The target was a HypE family hydrogenase expression/formation protein from an unclassified Desulfovibrio, possibly a single domain of it: HSPRPGYAVLVSGAMGDHGLTVMGSREGLSFLTDVASDSAPLNHMIVDILENAGPVHVLRDPTRGGLATTLNEIAEQSQVGIVLEENAIPVHEAVKNGCSFLGLDPLYLANEGKCICIVPEDRAEAALEAMRRSPYGKEAARVGTVTDGRAQVSLQTRIGGRRLLGMLEGAQLPRIC

The starting design was a 72-residue minibinder: GPDANLTDEQIVALFAFAGELLREQPGEELIERILRKAAEFPGSPSVRRVLEAIAERNPEFRAAYEEFLARQ

Predicted structure:
């Protein structure tokens, strides 16, 4: 069943930290571990979501192209809009700082060990609680809402504006494209 | 600006982050972004050292870094 306007968009954890769970330093960066080699915890999380929140309408792994590209694919396939809330999207500070340093958008970085779940509003809290019971879901969050209208993804910024998130990062940067 | 307030240790840590990101998500665009940022720290021995460490672990980065150095 396709996503419908009003549905909640959930993520199971912080965005943009594929293989970079934490990088070590004296200031709280620790050495990276390869979480992607253990898929069993994600499978248990998925089963718990289905058992406690019922059938989900979309369950996707935002690997290539990150959250932004994955949601654009869903928006196109289901002919719905999606609006994300910038302040609600979990991103670790090390990832924010590294992306800012390099001019990258964390919403386009690959993710492993994470899932995107789109559910009716009245099942969103149950799905979040199921995610959070897993040690890999402690940062699960509601990050947006499915809308009617154009098949596109937009980001509601913290300063009150709204910007489009395209299918691919850098489509607007001439020297990169 | 934000970069103007960073210590040498913080800048090195950010290049170390870039090297780990390149390991996980290899690509020419990321290599170019790393080297473009490196050009903002000319003559920094600590930045040179971290870039050399990245180049030792990543042959595609090493090739681009050698061209970057030749243009100095």
């Amino acid at each position: 069943h396709s996503p419908r306007p009003g549905y909640a968009v959930l993520v199971s954890g912080a965005m943009g930290d594929h293989g970079l769970t934490v990088m070590g330093s004296r200031e709280g960066l620790s050495f990276l571990t390869d979480v992607a080699s253990d898929s069993a915890p994600l499978n248990h999380m998925i089963v718990d979501i289905l058992e406690n929140a019922g059938p989900v309408h979309v369950l996707r792994d935002p690997t290539r192209g990150g959250l932004a590209t994955t949601l654009n694919e869903i928006a196109e396939q289901s002919q719905v809009g999606i609006v994300l809330e910038e302040n609600a999207i979990p991103v670790h500070e090390a990832v924010k700082n590294g992306c800012s340093f390099l001019g990258l958008d964390p919403l386009y970085l690959a993710n492993e060990g994470k899932c995107i779940c789109i559910v009716p509003e009245d099942r969103a809290e149950a799905a979040l609680e199921a995610m959070r019971r897993s040690p890999y879901g402690k940062e699960a969050a509601r990050v947006g809402t499915v809308t009617d209208g154009r098949a596109q993804v937009s980001l509601q910024t913290r300063i009150g504006g709204r910007r489009l998130l395209g299918m691919l990062e850098g489509a607007q940067l001439p020297r990169i494209c | 600006g934000p970069d103007a307030n960073l210590t040498d240790e913080q800048i090195v840590a950010l290049f170390a982050f870039a090297g780990e990101l390149l390991r996980e998500q290899p690509g020419e665009e990321l290599i170019e972004r790393i080297l473009r940022k490196a050009a903002e720290f000319p003559g920094s021995p600590s930045v040179r050292r971290v870039l050399e460490a990245i180049a030792e672990r990543n042959p595609e980065f090493r090739a681009a870094y050698e061209e970057f150095l030749a243009r100095q």

The site combined a largely hydrophobic helical surface, including target V95, G98, F101 and L102, with neighboring loops carrying H18, L20, L109 and A110. The binder's first helix lay across it, with L14 and F15 against target F101, F17 among several nonpolar residues, and L21 against target L109. From the second helix, binder R33 and K37 donated hydrogen bonds to the target backbone.

All structures and binding effects described here were computed, and none has been checked by experiment. Each candidate was built on, and compared with, the best design so far, called the baseline.

## Candidate 1: L21H+K37V

L21H+K37V ranked far below the starting design. Binder L21 had rested against target L109, while K37 had lain along target F101 and hydrogen-bonded to its backbone. Histidine is more polar than leucine, and valine has neither lysine's reach nor its amino group. Either could have been costly, but the candidate had no reliable pose in which to check.

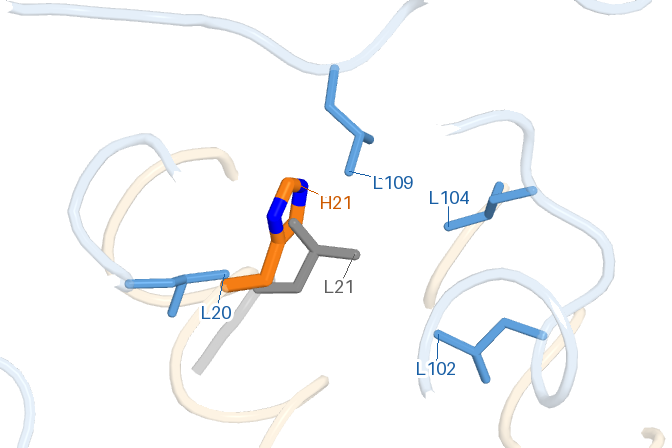
L21H near target L20, L102, L104 and L109, with the variant laid onto the earlier pose, the old side chain gray, the new one orange and target residues blue. Dashes in these pictures mark polar contacts in a single prediction; the discussion ignores those that don't recur across predictions.

## Candidate 2: L14I+R33E

With L14I+R33E, the modelled interaction became much weaker. In the first helix, I14 kept leucine's contacts with target N97 and F101 and added G98. In the second, R33 had hydrogen-bonded to the backbone of target L102 and G103 and leaned on L104, whereas E33 only grazed L102. The binder shifted, and its Q25 stopped packing against target A110. Glutamate cannot donate hydrogen bonds to backbone carbonyls as arginine does, making R33E the likelier cause, although it was not tested alone.

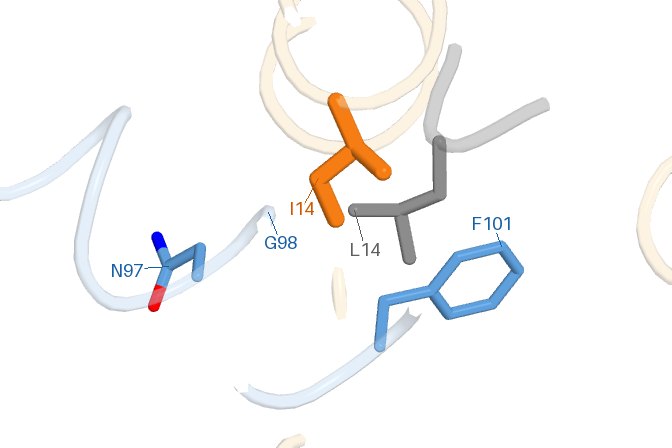
L14I beside target N97, G98 and F101.

## Candidate 3: L14I+F15L

The calculation strongly disfavored L14I+F15L. Both original residues had touched target F101, and L14 had also met N97. The replacements were still hydrophobic, but one branched closer to the helix backbone and the other lacked a ring. Shape may therefore have mattered around F101, though no dependable complex emerged to show how.

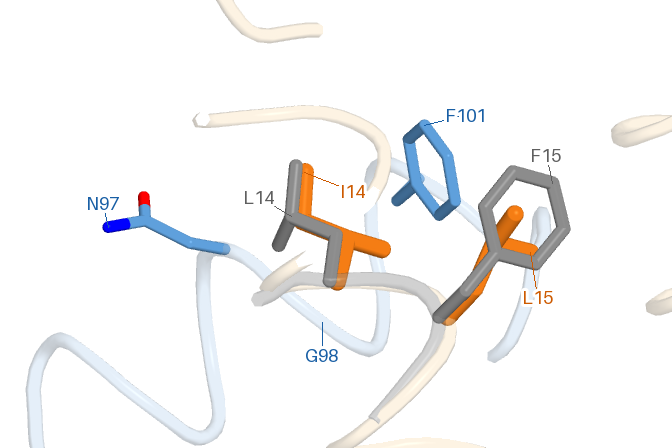
L14I and F15L near target N97, G98 and F101, with the variant placed on the earlier pose.

## Candidate 4: F17V+R23D

F17V+R23D was expected to hurt binding considerably. Binder F17 had spanned target L20, M23, V95, G98 and L102, of which valine retained only M23. Binder R23 had merely brushed target G19, and aspartate made no lasting contact. As the pose moved, binder Q10 and A13 found target F31 and L29, but Q25 and R33 lost their packing against target A110 and L104. Valine was probably too small to fill the space left by the ring.

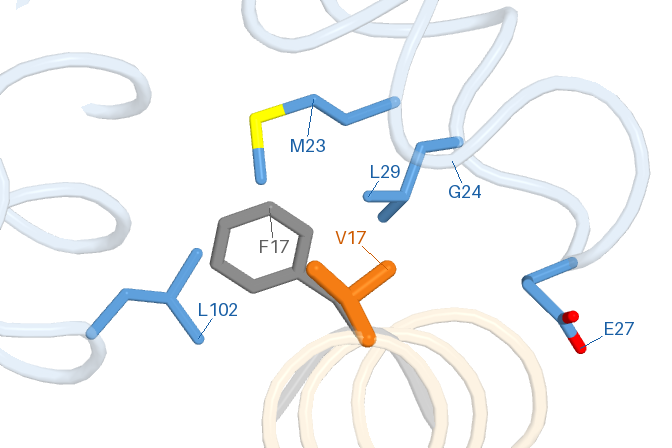
F17V near target M23, G24, E27, L29 and L102, with the old binder laid onto the new pose.

## Candidate 5: F17L+L21M

F17L+L21M ranked lower than the baseline. In a shifted pose, binder L17 held on to target L20 and M23 but no longer reached V95, G98 or L102. The flexible M21 kept target L109 and added L102. That gain apparently did not make up for the missing ring farther along the helix.

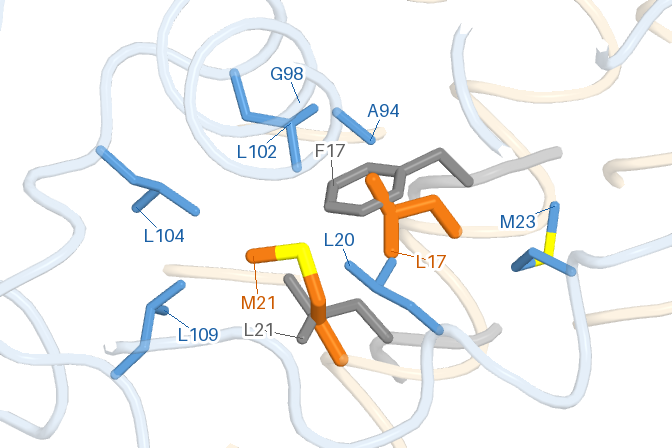
F17L and L21M among target L20, M23, A94, G98, L102, L104 and L109.

## Candidate 6: L14Y+F41A

L14Y+F41A left the ranking essentially unchanged, and the starting design remained the baseline. Binder Y14 preserved the contacts with target N97 and F101 and extended to M23. Shortening the loop residue F41 to alanine removed its contact with target F101, but the pose adjusted, bringing binder L6 onto F101 and F17 onto target C99. Gains and losses may have cancelled.

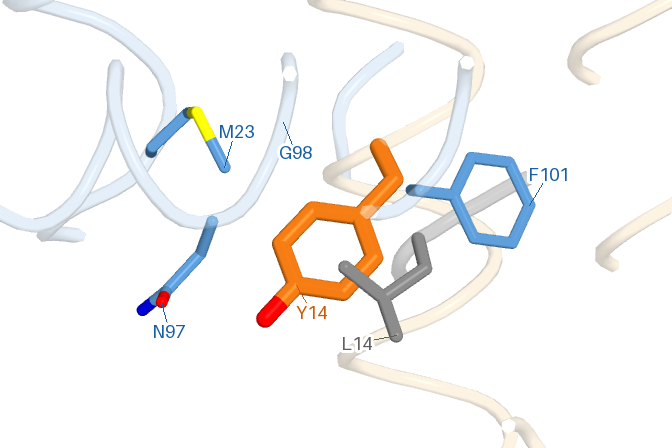
L14Y beside target M23, N97, G98 and F101.

## Candidate 7: A18M+E24A

The calculation placed A18M+E24A far below the baseline. Binder A18 had sat against target L102, and E24 had hydrogen-bonded to target H18 while touching G19. Methionine may have crowded a space suited to a small residue, and alanine left little with which to reach the H18 loop. The binder's placement was too uncertain to confirm either idea.

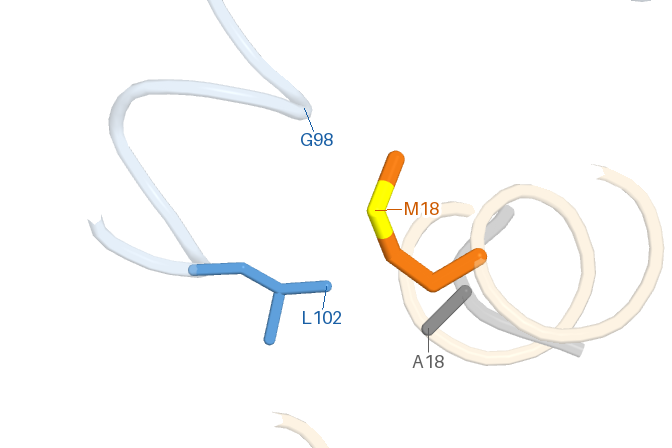
A18M next to target G98 and L102.

## Candidate 8: F17L+E24Q

F17L+E24Q ranked much lower and gave no trustworthy pose. Leucine again replaced the ring that had covered the patch around target V95 and G98. Glutamine removed the binder's charge beside target H18, though it could in principle still form a hydrogen bond. The resemblance to candidate 5 pointed toward F17L without clearing E24Q.

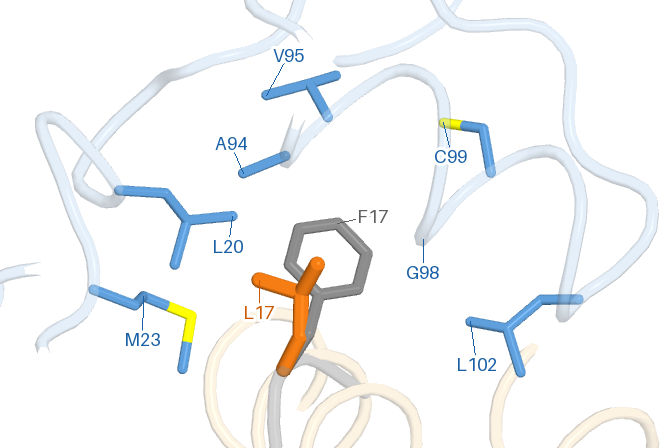
F17L near target L20, M23, A94, V95, G98, C99 and L102, with the variant laid onto the earlier pose.

## Candidate 9: A18E+L21M

A18E+L21M was strongly disfavored, and its binding arrangement could not be resolved. The original residues had met target L102 and L109, respectively. M21 had been compatible with a defined pose in candidate 5, so suspicion fell mainly on E18, which would have put a larger, charged group against a hydrophobic leucine.

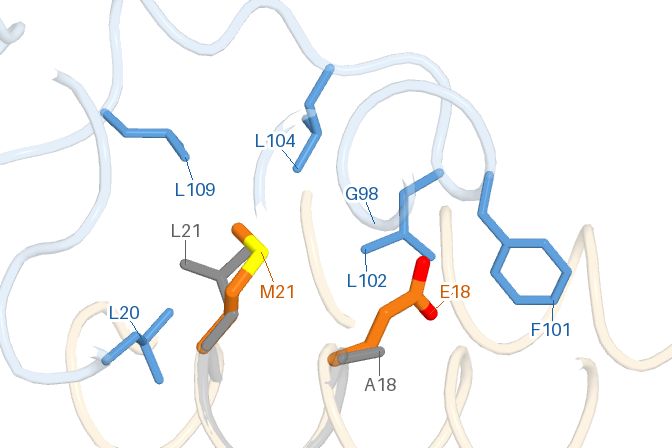
L21M and A18E near target L20, G98, F101, L102, L104 and L109, with the variant placed on the earlier pose.

## Candidate 10: A18G+E24I

With A18G+E24I, the modelled interaction became stronger. Binder G18 made only glancing contact with target L102, where alanine had packed. I24 gave up glutamate's hydrogen bond to target H18 and instead packed against H18, A110 and E112. The binder settled differently: its R23 formed a salt bridge with target E112, L6 reached F101, and I34 met L102.

Glycine may have made room for this movement, while isoleucine supplied nonpolar bulk and removed a negative charge near target E112. Their separate contributions were unknown, and both were carried into the new baseline.

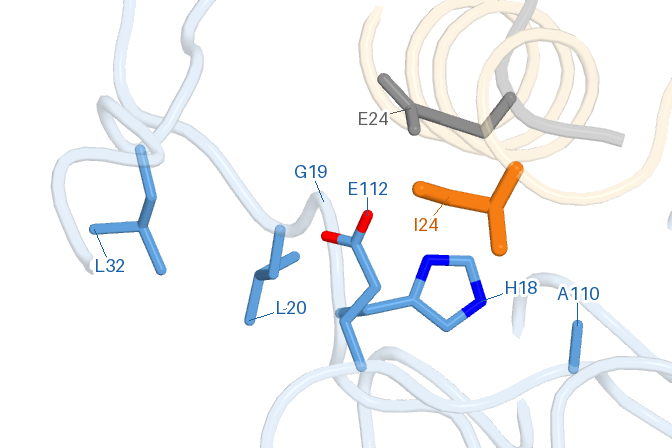
E24I among target H18, G19, L20, L32, A110 and E112.

## Candidate 11: L6W+F17L

L6W+F17L ranked far below the new baseline. In the binder's opening loop, W6 touched target N97 in place of leucine's partner, F101. Binder F17 had now been seated against target V95, G98 and C99, whereas L17 only skimmed L20, A94 and G98. The pose changed, and binder I24 lost target E112. Leucine again seemed a poor stand-in for the ring, although tryptophan may have added to the loss.

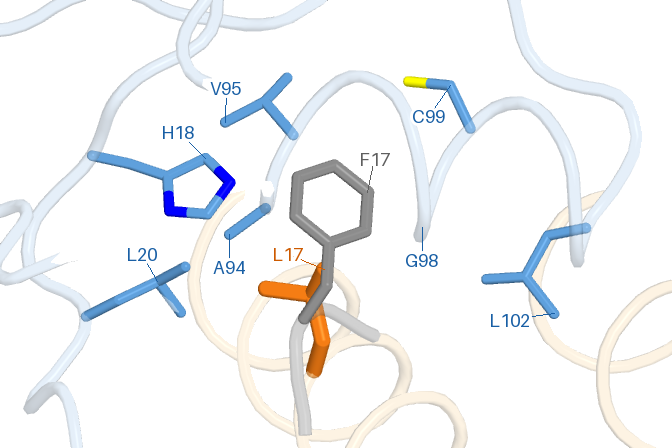
F17L among target H18, L20, A94, V95, G98, C99 and L102.

## Candidate 12: I24R+K37L

I24R+K37L was predicted to weaken binding sharply. Binder I24 had fitted against target H18, A110 and E112, and K37 had still packed against target F101. Arginine might have paired with E112, but it also put a long, charged chain next to the binder's own R23. Leucine shortened the reach toward F101. With no credible pose, the two effects could not be assessed.

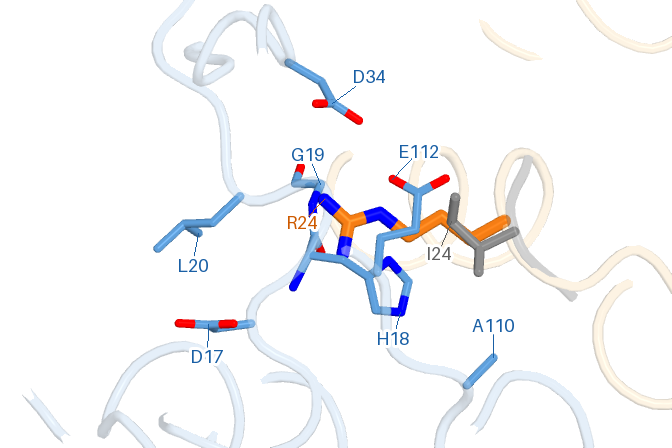
I24R near target D17, H18, G19, L20, D34, A110 and E112, with the variant laid onto the earlier pose.

## Candidate 13: G1S+L14N

The calculation favored G1S+L14N over the baseline. Neither glycine nor serine at the binder's N-terminus made a persistent target contact. Binder L14 had packed against target N97 and F101, while N14 packed against G98 and F101 and hydrogen-bonded to the G98 backbone. Glycine leaves its backbone accessible, which plausibly suited a short amide. The contacts thus pointed to L14N, though it was not isolated, and both substitutions entered the baseline.

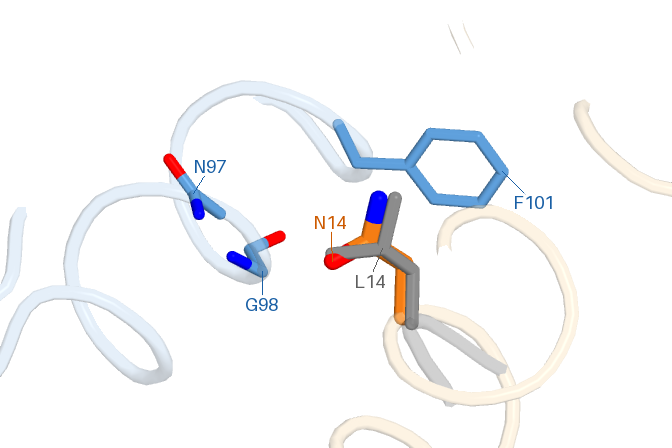
L14N beside target N97, G98 and F101.

## Candidate 14: K37Y+R49Y

K37Y+R49Y fell far down the ranking, and no convincing complex was obtained. Binder K37 had lain against target F101, and R49, in the third helix, against target L29. Lysine and arginine can pack with their flexible stems while leaving their charges in water. Rigid tyrosine rings may have fitted less easily at one or both positions.

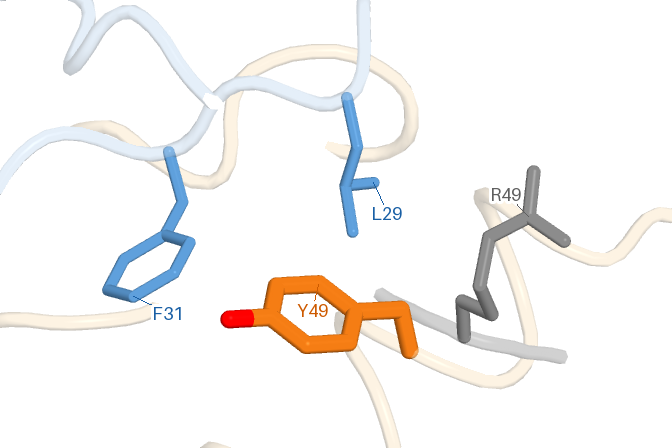
R49Y near target L29 and F31, with the variant placed on the earlier pose.

## Candidate 15: F15L+F17N

For F15L+F17N, the modelled interaction was much weaker. Binder F15 had touched target F101, and F17 had filled the space bounded by target L20, V95, G98 and C99. Both rings were removed, and a small polar amide was left to face a hydrophobic patch. This offered a plausible explanation, but the pose was too doubtful to reveal new contacts.

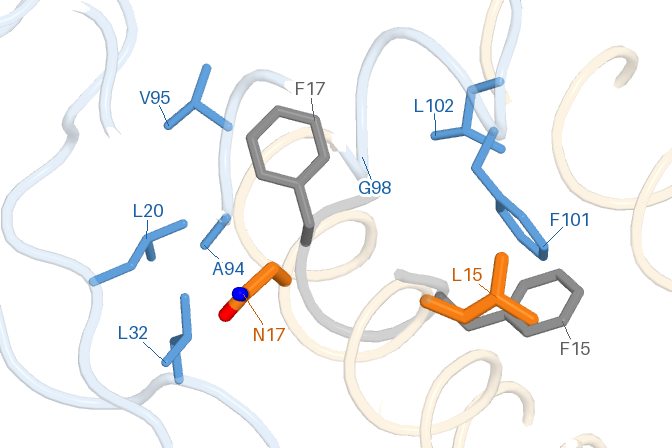
F17N and F15L near target L20, L32, A94, V95, G98, F101 and L102, with the variant laid onto the earlier pose.

## The resulting design

Candidate 13 was the best overall. It carried G1S+L14N+A18G+E24I, ranked higher than the starting design, and had a confidently predicted interface.

Its sequence was: SPDANLTDEQIVANFAFGGELLRIQPGEELIERILRKAAEFPGSPSVRRVLEAIAERNPEFRAAYEEFLARQ

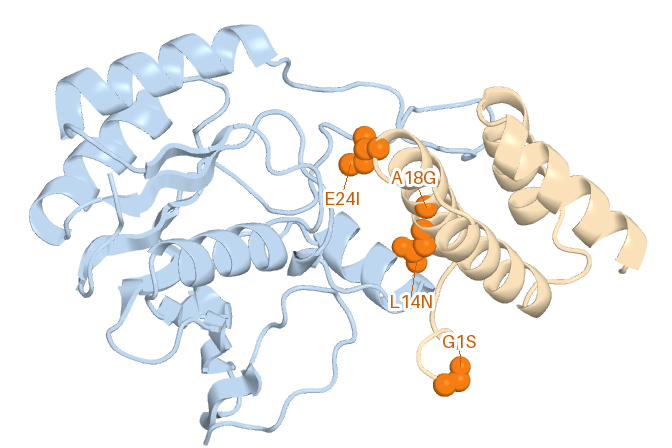
The whole final complex, with the target pale blue, the binder pale orange and the side chains that differ from the start as orange spheres.

## What the predictions favored

The predictions favored an aromatic ring at binder position 17, against target L20, V95, G98 and C99. Every candidate with valine, leucine or asparagine there ranked lower. Around target F101, the best design kept binder L6, F15, K37 and F41, and used N14 to hydrogen-bond to the nearby G98 backbone. Candidates that replaced F15 or K37, or carried I14, fared poorly, whereas the loss of F41 was tolerated alongside Y14.

Along the rest of the first helix, the calculation preferred a very small residue at 18, leucine at 21 against target L109, and a branched nonpolar residue at 24 beside target H18 and E112. Binder R23 supplied a positive partner for E112, while Q25 and R33 hydrogen-bonded to the target backbone at A110 and at L102 and G103, respectively.

Because substitutions always came in pairs, these preferences were inferences. They argued chiefly against shrinking F17, placing bulk or charge at 18, and exchanging R33 for an acidic residue.